Interviewer: What is the target, and where does the binder sit?

Designer: It is a DUF3168 domain-containing protein. A 65-residue minibinder lays a strand and two helices against its strands, nearby loops and one helix. All structures and binding effects here are computed, not measured.

Interviewer: The target sequence is: MAISNLRTGLKNNLATISGLRVVETLPDVVNPPMAMIGIERVQYNKQNNRSMAEYTFKVTVVLGRVSERSAQQAMDVYIAPGSGSIKYAIESDRTLGGYAFDVFVAETTAIGAVSINALDYYSAEFSVQVFAS

The starting binder is: NDPNHRTYSINVSAIMRRWLYLIGELPKAEQAGDKKRIKEVRKQIRENKRYYKELEEEMEAVVTQ

Each design is compared with the incumbent, the best so far. Briefly, what does threonine in place of the binder's Ser13 do to binding?

Designer: No effect is predicted. Serine, on the first helix, hydrogen-bonds to target Glu125, while threonine only grazes that residue and its neighbours. The bond seems dispensable, and the start remains the incumbent.

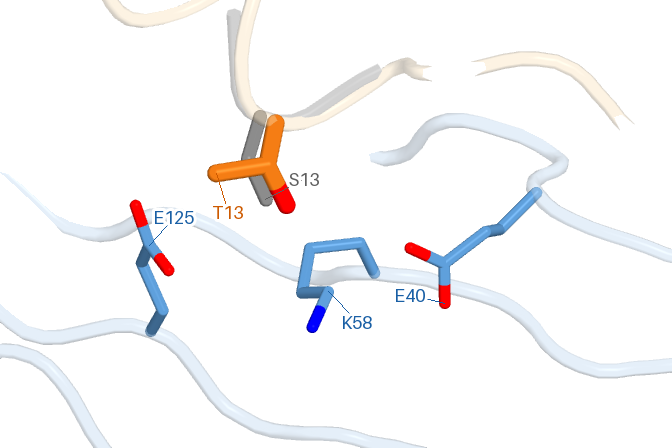
Threonine (orange) in place of Ser13 (gray), with target Glu40, Lys58 and Glu125 (blue). The close-ups each come from a single predicted structure, whose polar contacts are dashed; the text follows the consensus of the predictions, so the two can differ.

Interviewer: Is valine in place of Tyr8 expected to enhance or reduce affinity?

Designer: It is expected to do neither. This strand position pairs with target Val42 through backbone hydrogen bonding, which either residue can supply.

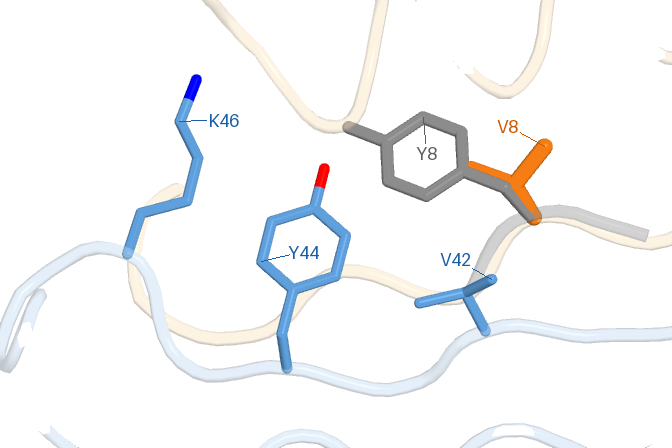
Valine in place of Tyr8, with target Val42, Tyr44 and Lys46.

Interviewer: Is tyrosine in place of Gly24 likely to harm binding?

Designer: Yes, likely harmful. Glycine, on the first helix, hardly meets the target. Tyrosine reaches target Val30 and Ile116, but neighbouring binder residues lose contact with target Val114 and Asn117. The ring may wedge the helix out of position.

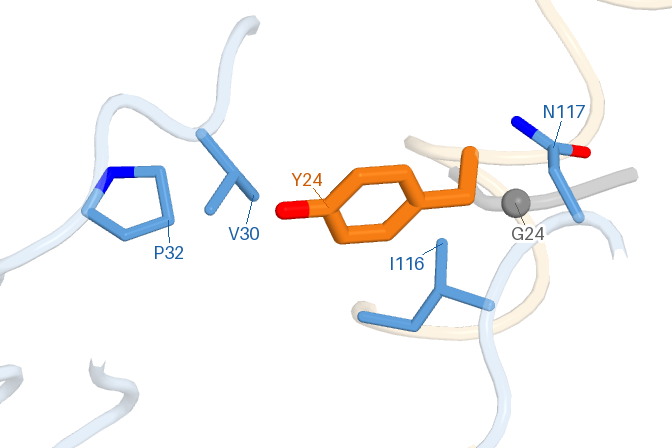
Tyrosine in place of Gly24, with target Val30, Pro32, Ile116 and Asn117.

Interviewer: How would you categorise isoleucine in place of Leu20?

Designer: Affinity-neutral, as modelled. This first-helix position keeps its hydrophobic contact with target Val114 and adds target Ile116, while binder Trp19 loses target Val29. Leucine stays.

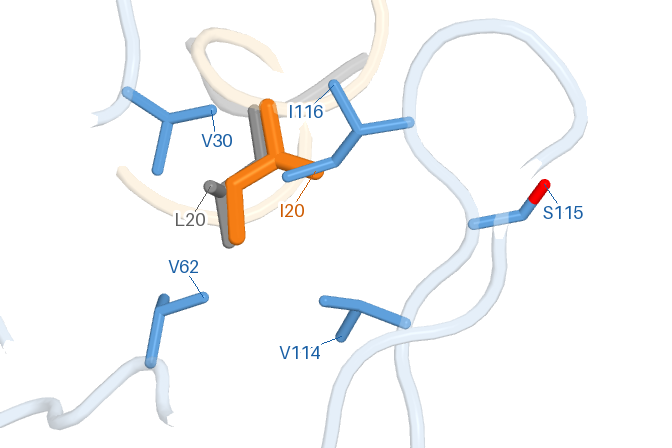
Isoleucine in place of Leu20, with target Val62, Val114 and Ile116.

Interviewer: Briefly, serine in place of His5 and binding?

Designer: No predicted effect. Histidine, on the strand, only skims the target, whereas serine rests against target Gln43. That small contact apparently adds little, and histidine stays.

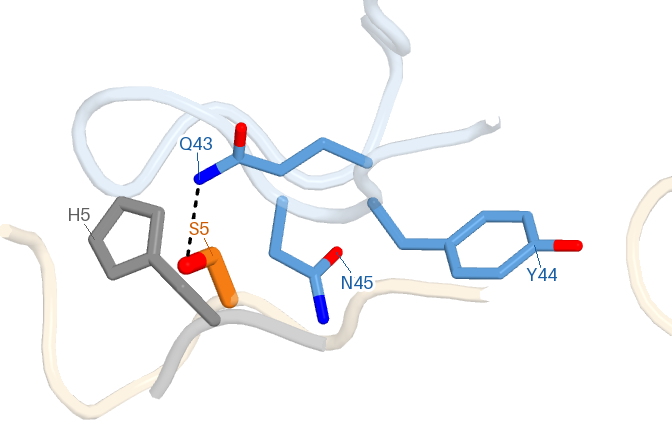
Serine in place of His5, with target Gln43, Tyr44 and Asn45.

Interviewer: Should phenylalanine in place of Tyr8, together with valine in place of Ile23, enhance or reduce affinity?

Designer: The pair is expected to enhance it, and both enter the incumbent. Phenylalanine keeps the backbone pairing with target Val42. On the first helix, the smaller valine retains target Val30 but leaves target Asp28. These contacts don't explain the gain, and neither mutation can be credited alone.

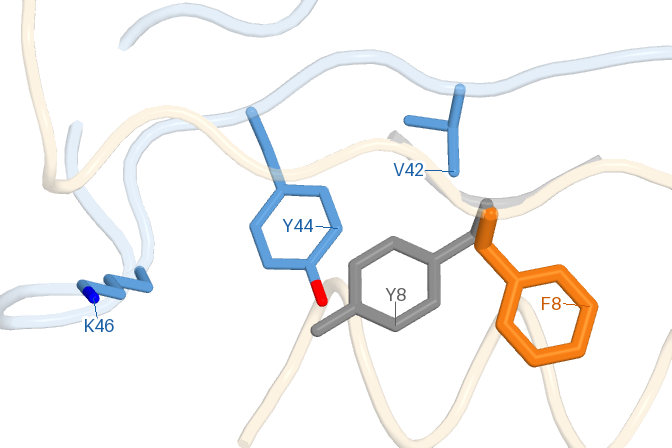
Phenylalanine in place of Tyr8, with target Val42, Tyr44 and Lys46.

Interviewer: Is valine in place of Ile10 likely to be harmful?

Designer: Yes, it likely weakens binding. The strand's backbone bond to target Glu40 survives, so the interface offers no clear cause. Isoleucine's extra carbon may support the binder's own fold.

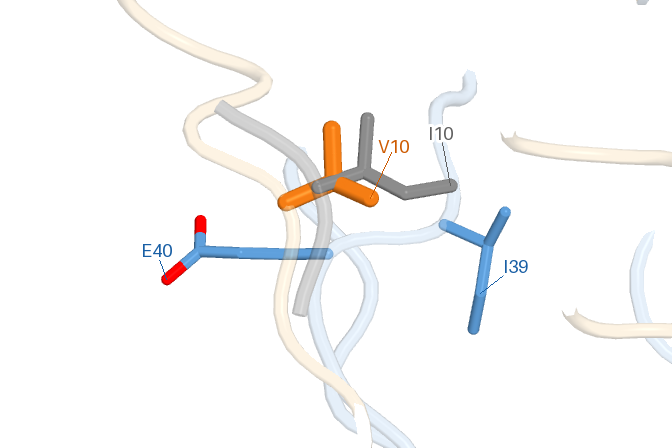
Valine in place of Ile10, with target Ile39 and Glu40.

Interviewer: Categorise aspartate in place of Asn4.

Designer: Predicted to be affinity-reducing. Asparagine, in a loop before the strand, hydrogen-bonds to target Gln47 and pairs its backbone with target Lys46. Aspartate loses both bonds, suggesting that a neutral amide suits this spot better than a negative charge, despite the nearby lysine.

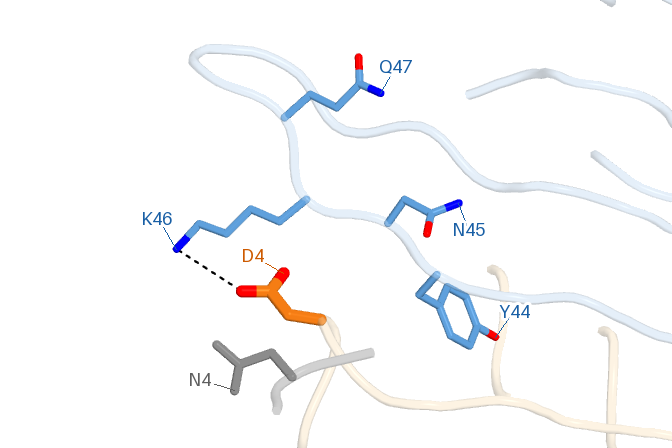
Aspartate in place of Asn4, with target Tyr44, Lys46 and Gln47.

Interviewer: In brief, what does glutamine in place of the binder's Pro27 do?

Designer: It greatly improves predicted binding and joins the incumbent. Both residues lie against target Asn117, but now binder Gln31 hydrogen-bonds to that asparagine. Binder Val23 and Leu26 also meet target Val29 and Asp28, respectively, though binder Lys49 loses its salt bridge to that aspartate. Proline lacks the backbone hydrogen a helix needs, so removing it probably lets the first helix settle against these loops.

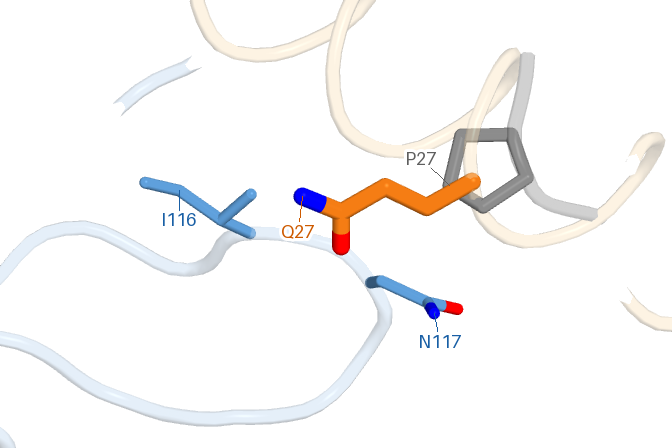
Glutamine in place of binder Pro27, with target Ile116 and Asn117.

Interviewer: Is aspartate in place of Glu56 expected to be affinity-enhancing or affinity-reducing?

Designer: Expected to be strongly reducing. Glutamate, on the second helix, forms a salt bridge with target Arg7 while lying against target Ile3 and Ile39. Aspartate keeps the bridge but loses both isoleucines, so length appears to matter even when charge is preserved.

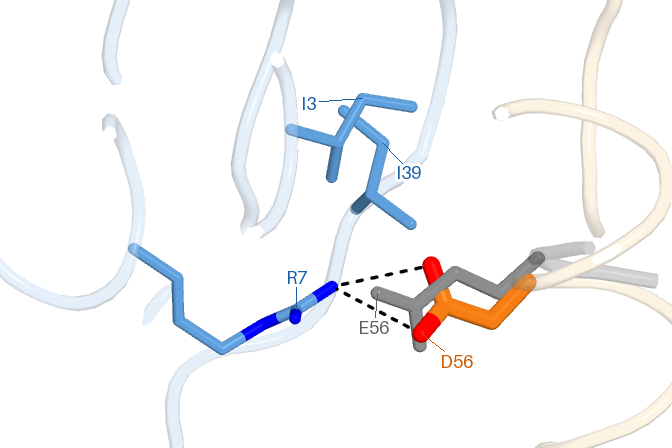
Aspartate in place of Glu56, with target Ile3, Arg7 and Ile39.

Interviewer: Is valine in place of Met59 likely to hurt binding?

Designer: Yes, that is likely. Methionine stretches from the second helix across target Ile3, Ile39, Arg41 and Val42. Valine keeps only the first and last, and is probably too short to fill the patch.

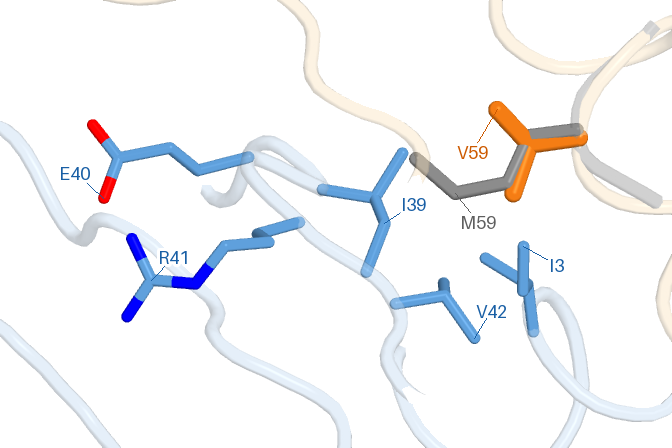
Valine in place of Met59, with target Ile3, Ile39, Arg41 and Val42.

Interviewer: Which category fits phenylalanine in place of Asn48?

Designer: Affinity-reducing, by prediction. Asparagine, on the second helix, scarcely reaches target Leu26. The ring settles against it, and binder Lys49 regains its salt bridge. However, binder Asn4 and His5 lose contact with target Gln47 and Gln43, so the local gain may cost the fit elsewhere.

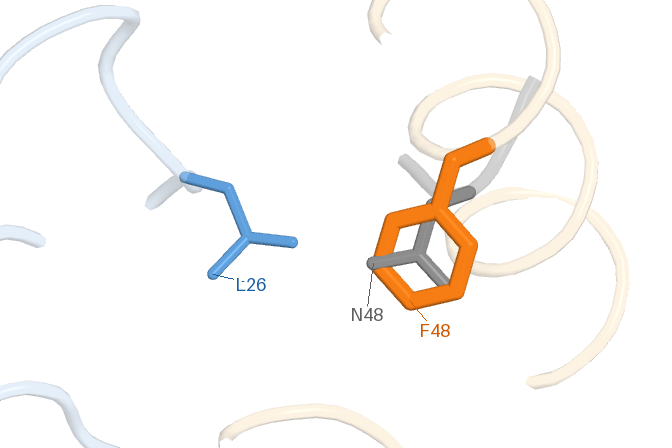
Phenylalanine in place of Asn48, with target Leu26.

Interviewer: Briefly, threonine in place of Gly24 and binding?

Designer: It impairs predicted binding. Threonine adds contacts with target Ile116 and Tyr121 and a hydrogen bond to target Asn117, but its helix neighbours lose target Val114, Val29 and Asp28. As with tyrosine, a side chain here seems to displace the surrounding packing.

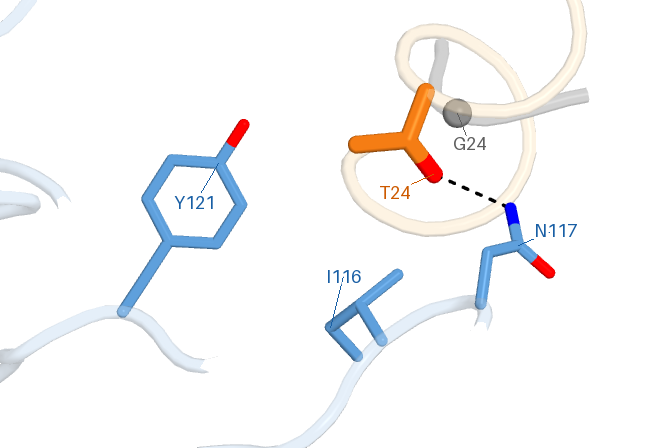
Threonine in place of Gly24, with target Ile116, Asn117 and Tyr121.

Interviewer: Would you expect phenylalanine in place of Arg6 to raise or lower affinity?

Designer: Neither is expected. Both residues keep the strand's backbone pairing with target Tyr44 and lie against target Lys46. Removing a positive charge beside that lysine brings no evident benefit, so arginine stays.

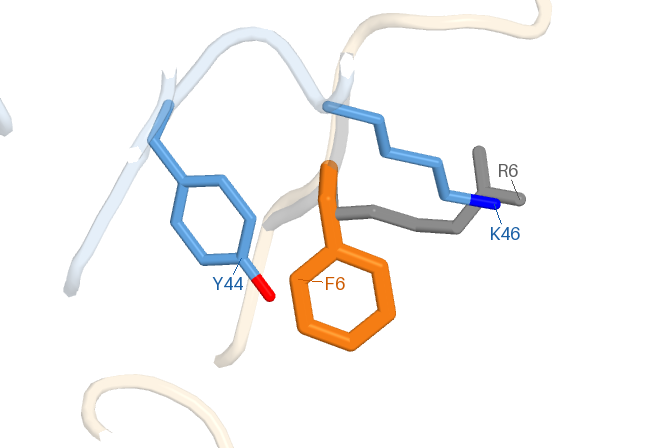
Phenylalanine in place of Arg6, with target Tyr44 and Lys46.

Interviewer: Is glutamine in place of Trp19 likely to harm binding?

Designer: No, likely beneficial, and this design becomes the incumbent. Tryptophan, on the first helix, touches target Leu26, Pro27, Val30 and Met34, and hydrogen-bonds to that proline's backbone. Glutamine gives up the valine and methionine but bonds to the backbones of both target Leu26 and Pro27. This loop may value polar partners over bulk.

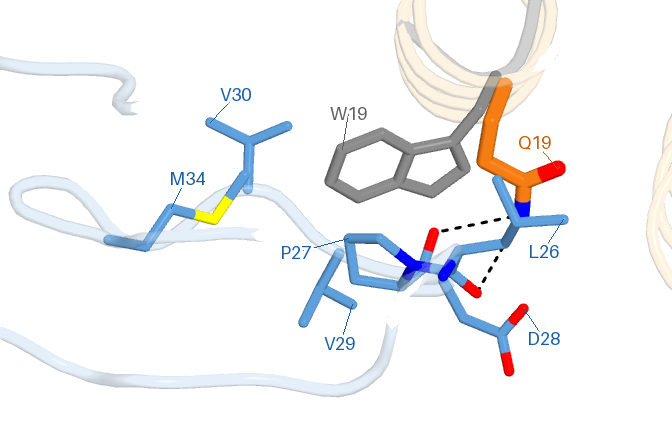
Glutamine in place of Trp19, with target Leu26, Pro27, Val30 and Met34.

Interviewer: Categorise aspartate in place of Thr7, combined with phenylalanine in place of Gln19.

Designer: Strongly affinity-reducing, as computed. On the strand, aspartate turns threonine's contact with target Arg41 into a salt bridge. Phenylalanine touches more of the target's loop but cannot make glutamine's hydrogen bonds, and binder Leu20 loses target Met36 and Ile116. The missing bonds are a plausible cause, though the two mutations aren't separated.

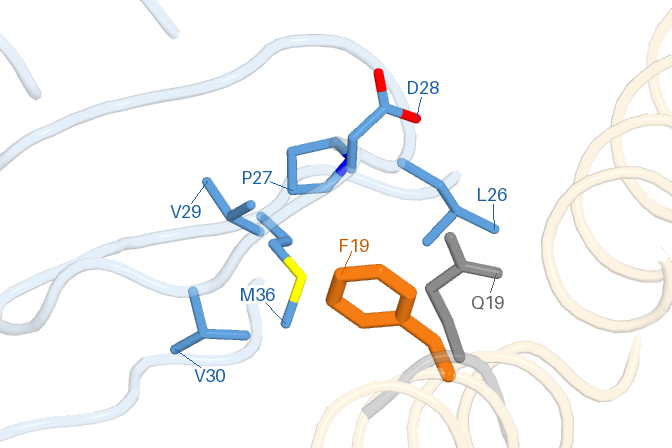
Phenylalanine in place of Gln19, with target Leu26, Pro27, Asp28, Val30 and Met36.

Interviewer: In short, how does glutamine in place of Val12 affect binding?

Designer: It is predicted to impair it severely. Valine, early in the first helix, sits against target Gly38, Ile39, Glu40 and Lys58. Glutamine loses the last two and gains hydrogen bonds to target Arg7 and Ile39, while binder Asn4 and Arg6 lose target Lys46. A long polar side chain in this snug spot may shift the adjoining strand.

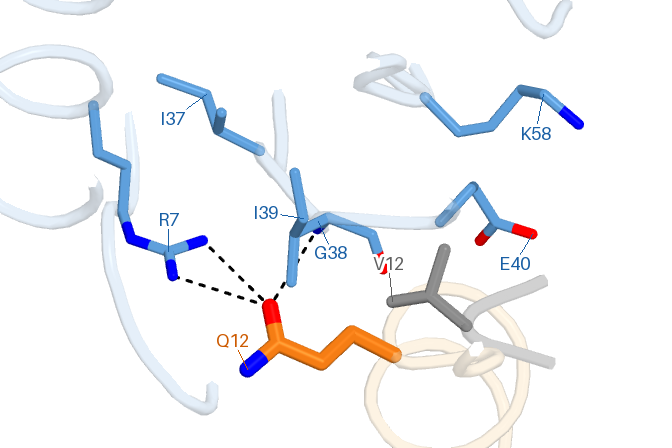
Glutamine in place of Val12, with target Arg7, Gly38, Ile39, Glu40 and Lys58.

Interviewer: Which design ranks best overall?

Designer: The one carrying Phe8, Gln19, Val23 and Gln27, predicted to bind far better than the start, with a confidently modelled interface.

Its sequence is: NDPNHRTFSINVSAIMRRQLYLVGELQKAEQAGDKKRIKEVRKQIRENKRYYKELEEEMEAVVTQ

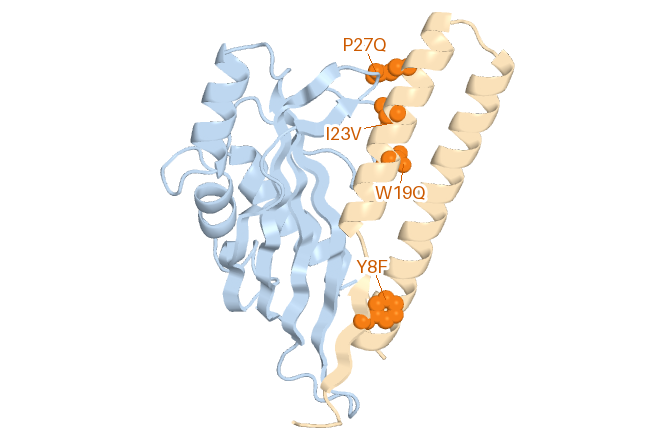
The final complex, with the target pale blue, the binder pale orange and side chains that differ from the start as orange spheres.

Interviewer: What does this target want from a binder?

Designer: The predictions favor a strand whose positions 6, 8 and 10 pair with the backbones of target Tyr44, Val42 and Glu40. Binder positions 6 and 8 tolerate the side chains tried, whereas Ile10 and the loop's Asn4 are preferred to close relatives.

On the first helix, they favor compact Val12, an amide at 19 to bond with the target's loop backbone, aliphatic residues at 20 and 23, glycine at 24, and glutamine over proline at 27. On the second, they favor the long side chains of Glu56 and Met59, which reach target Ile3 and Ile39 while the glutamate pairs with target Arg7.

They argue against shortening those two residues, enlarging binder positions 12 or 24, or putting phenylalanine at 48. A new contact has to be weighed against those it displaces.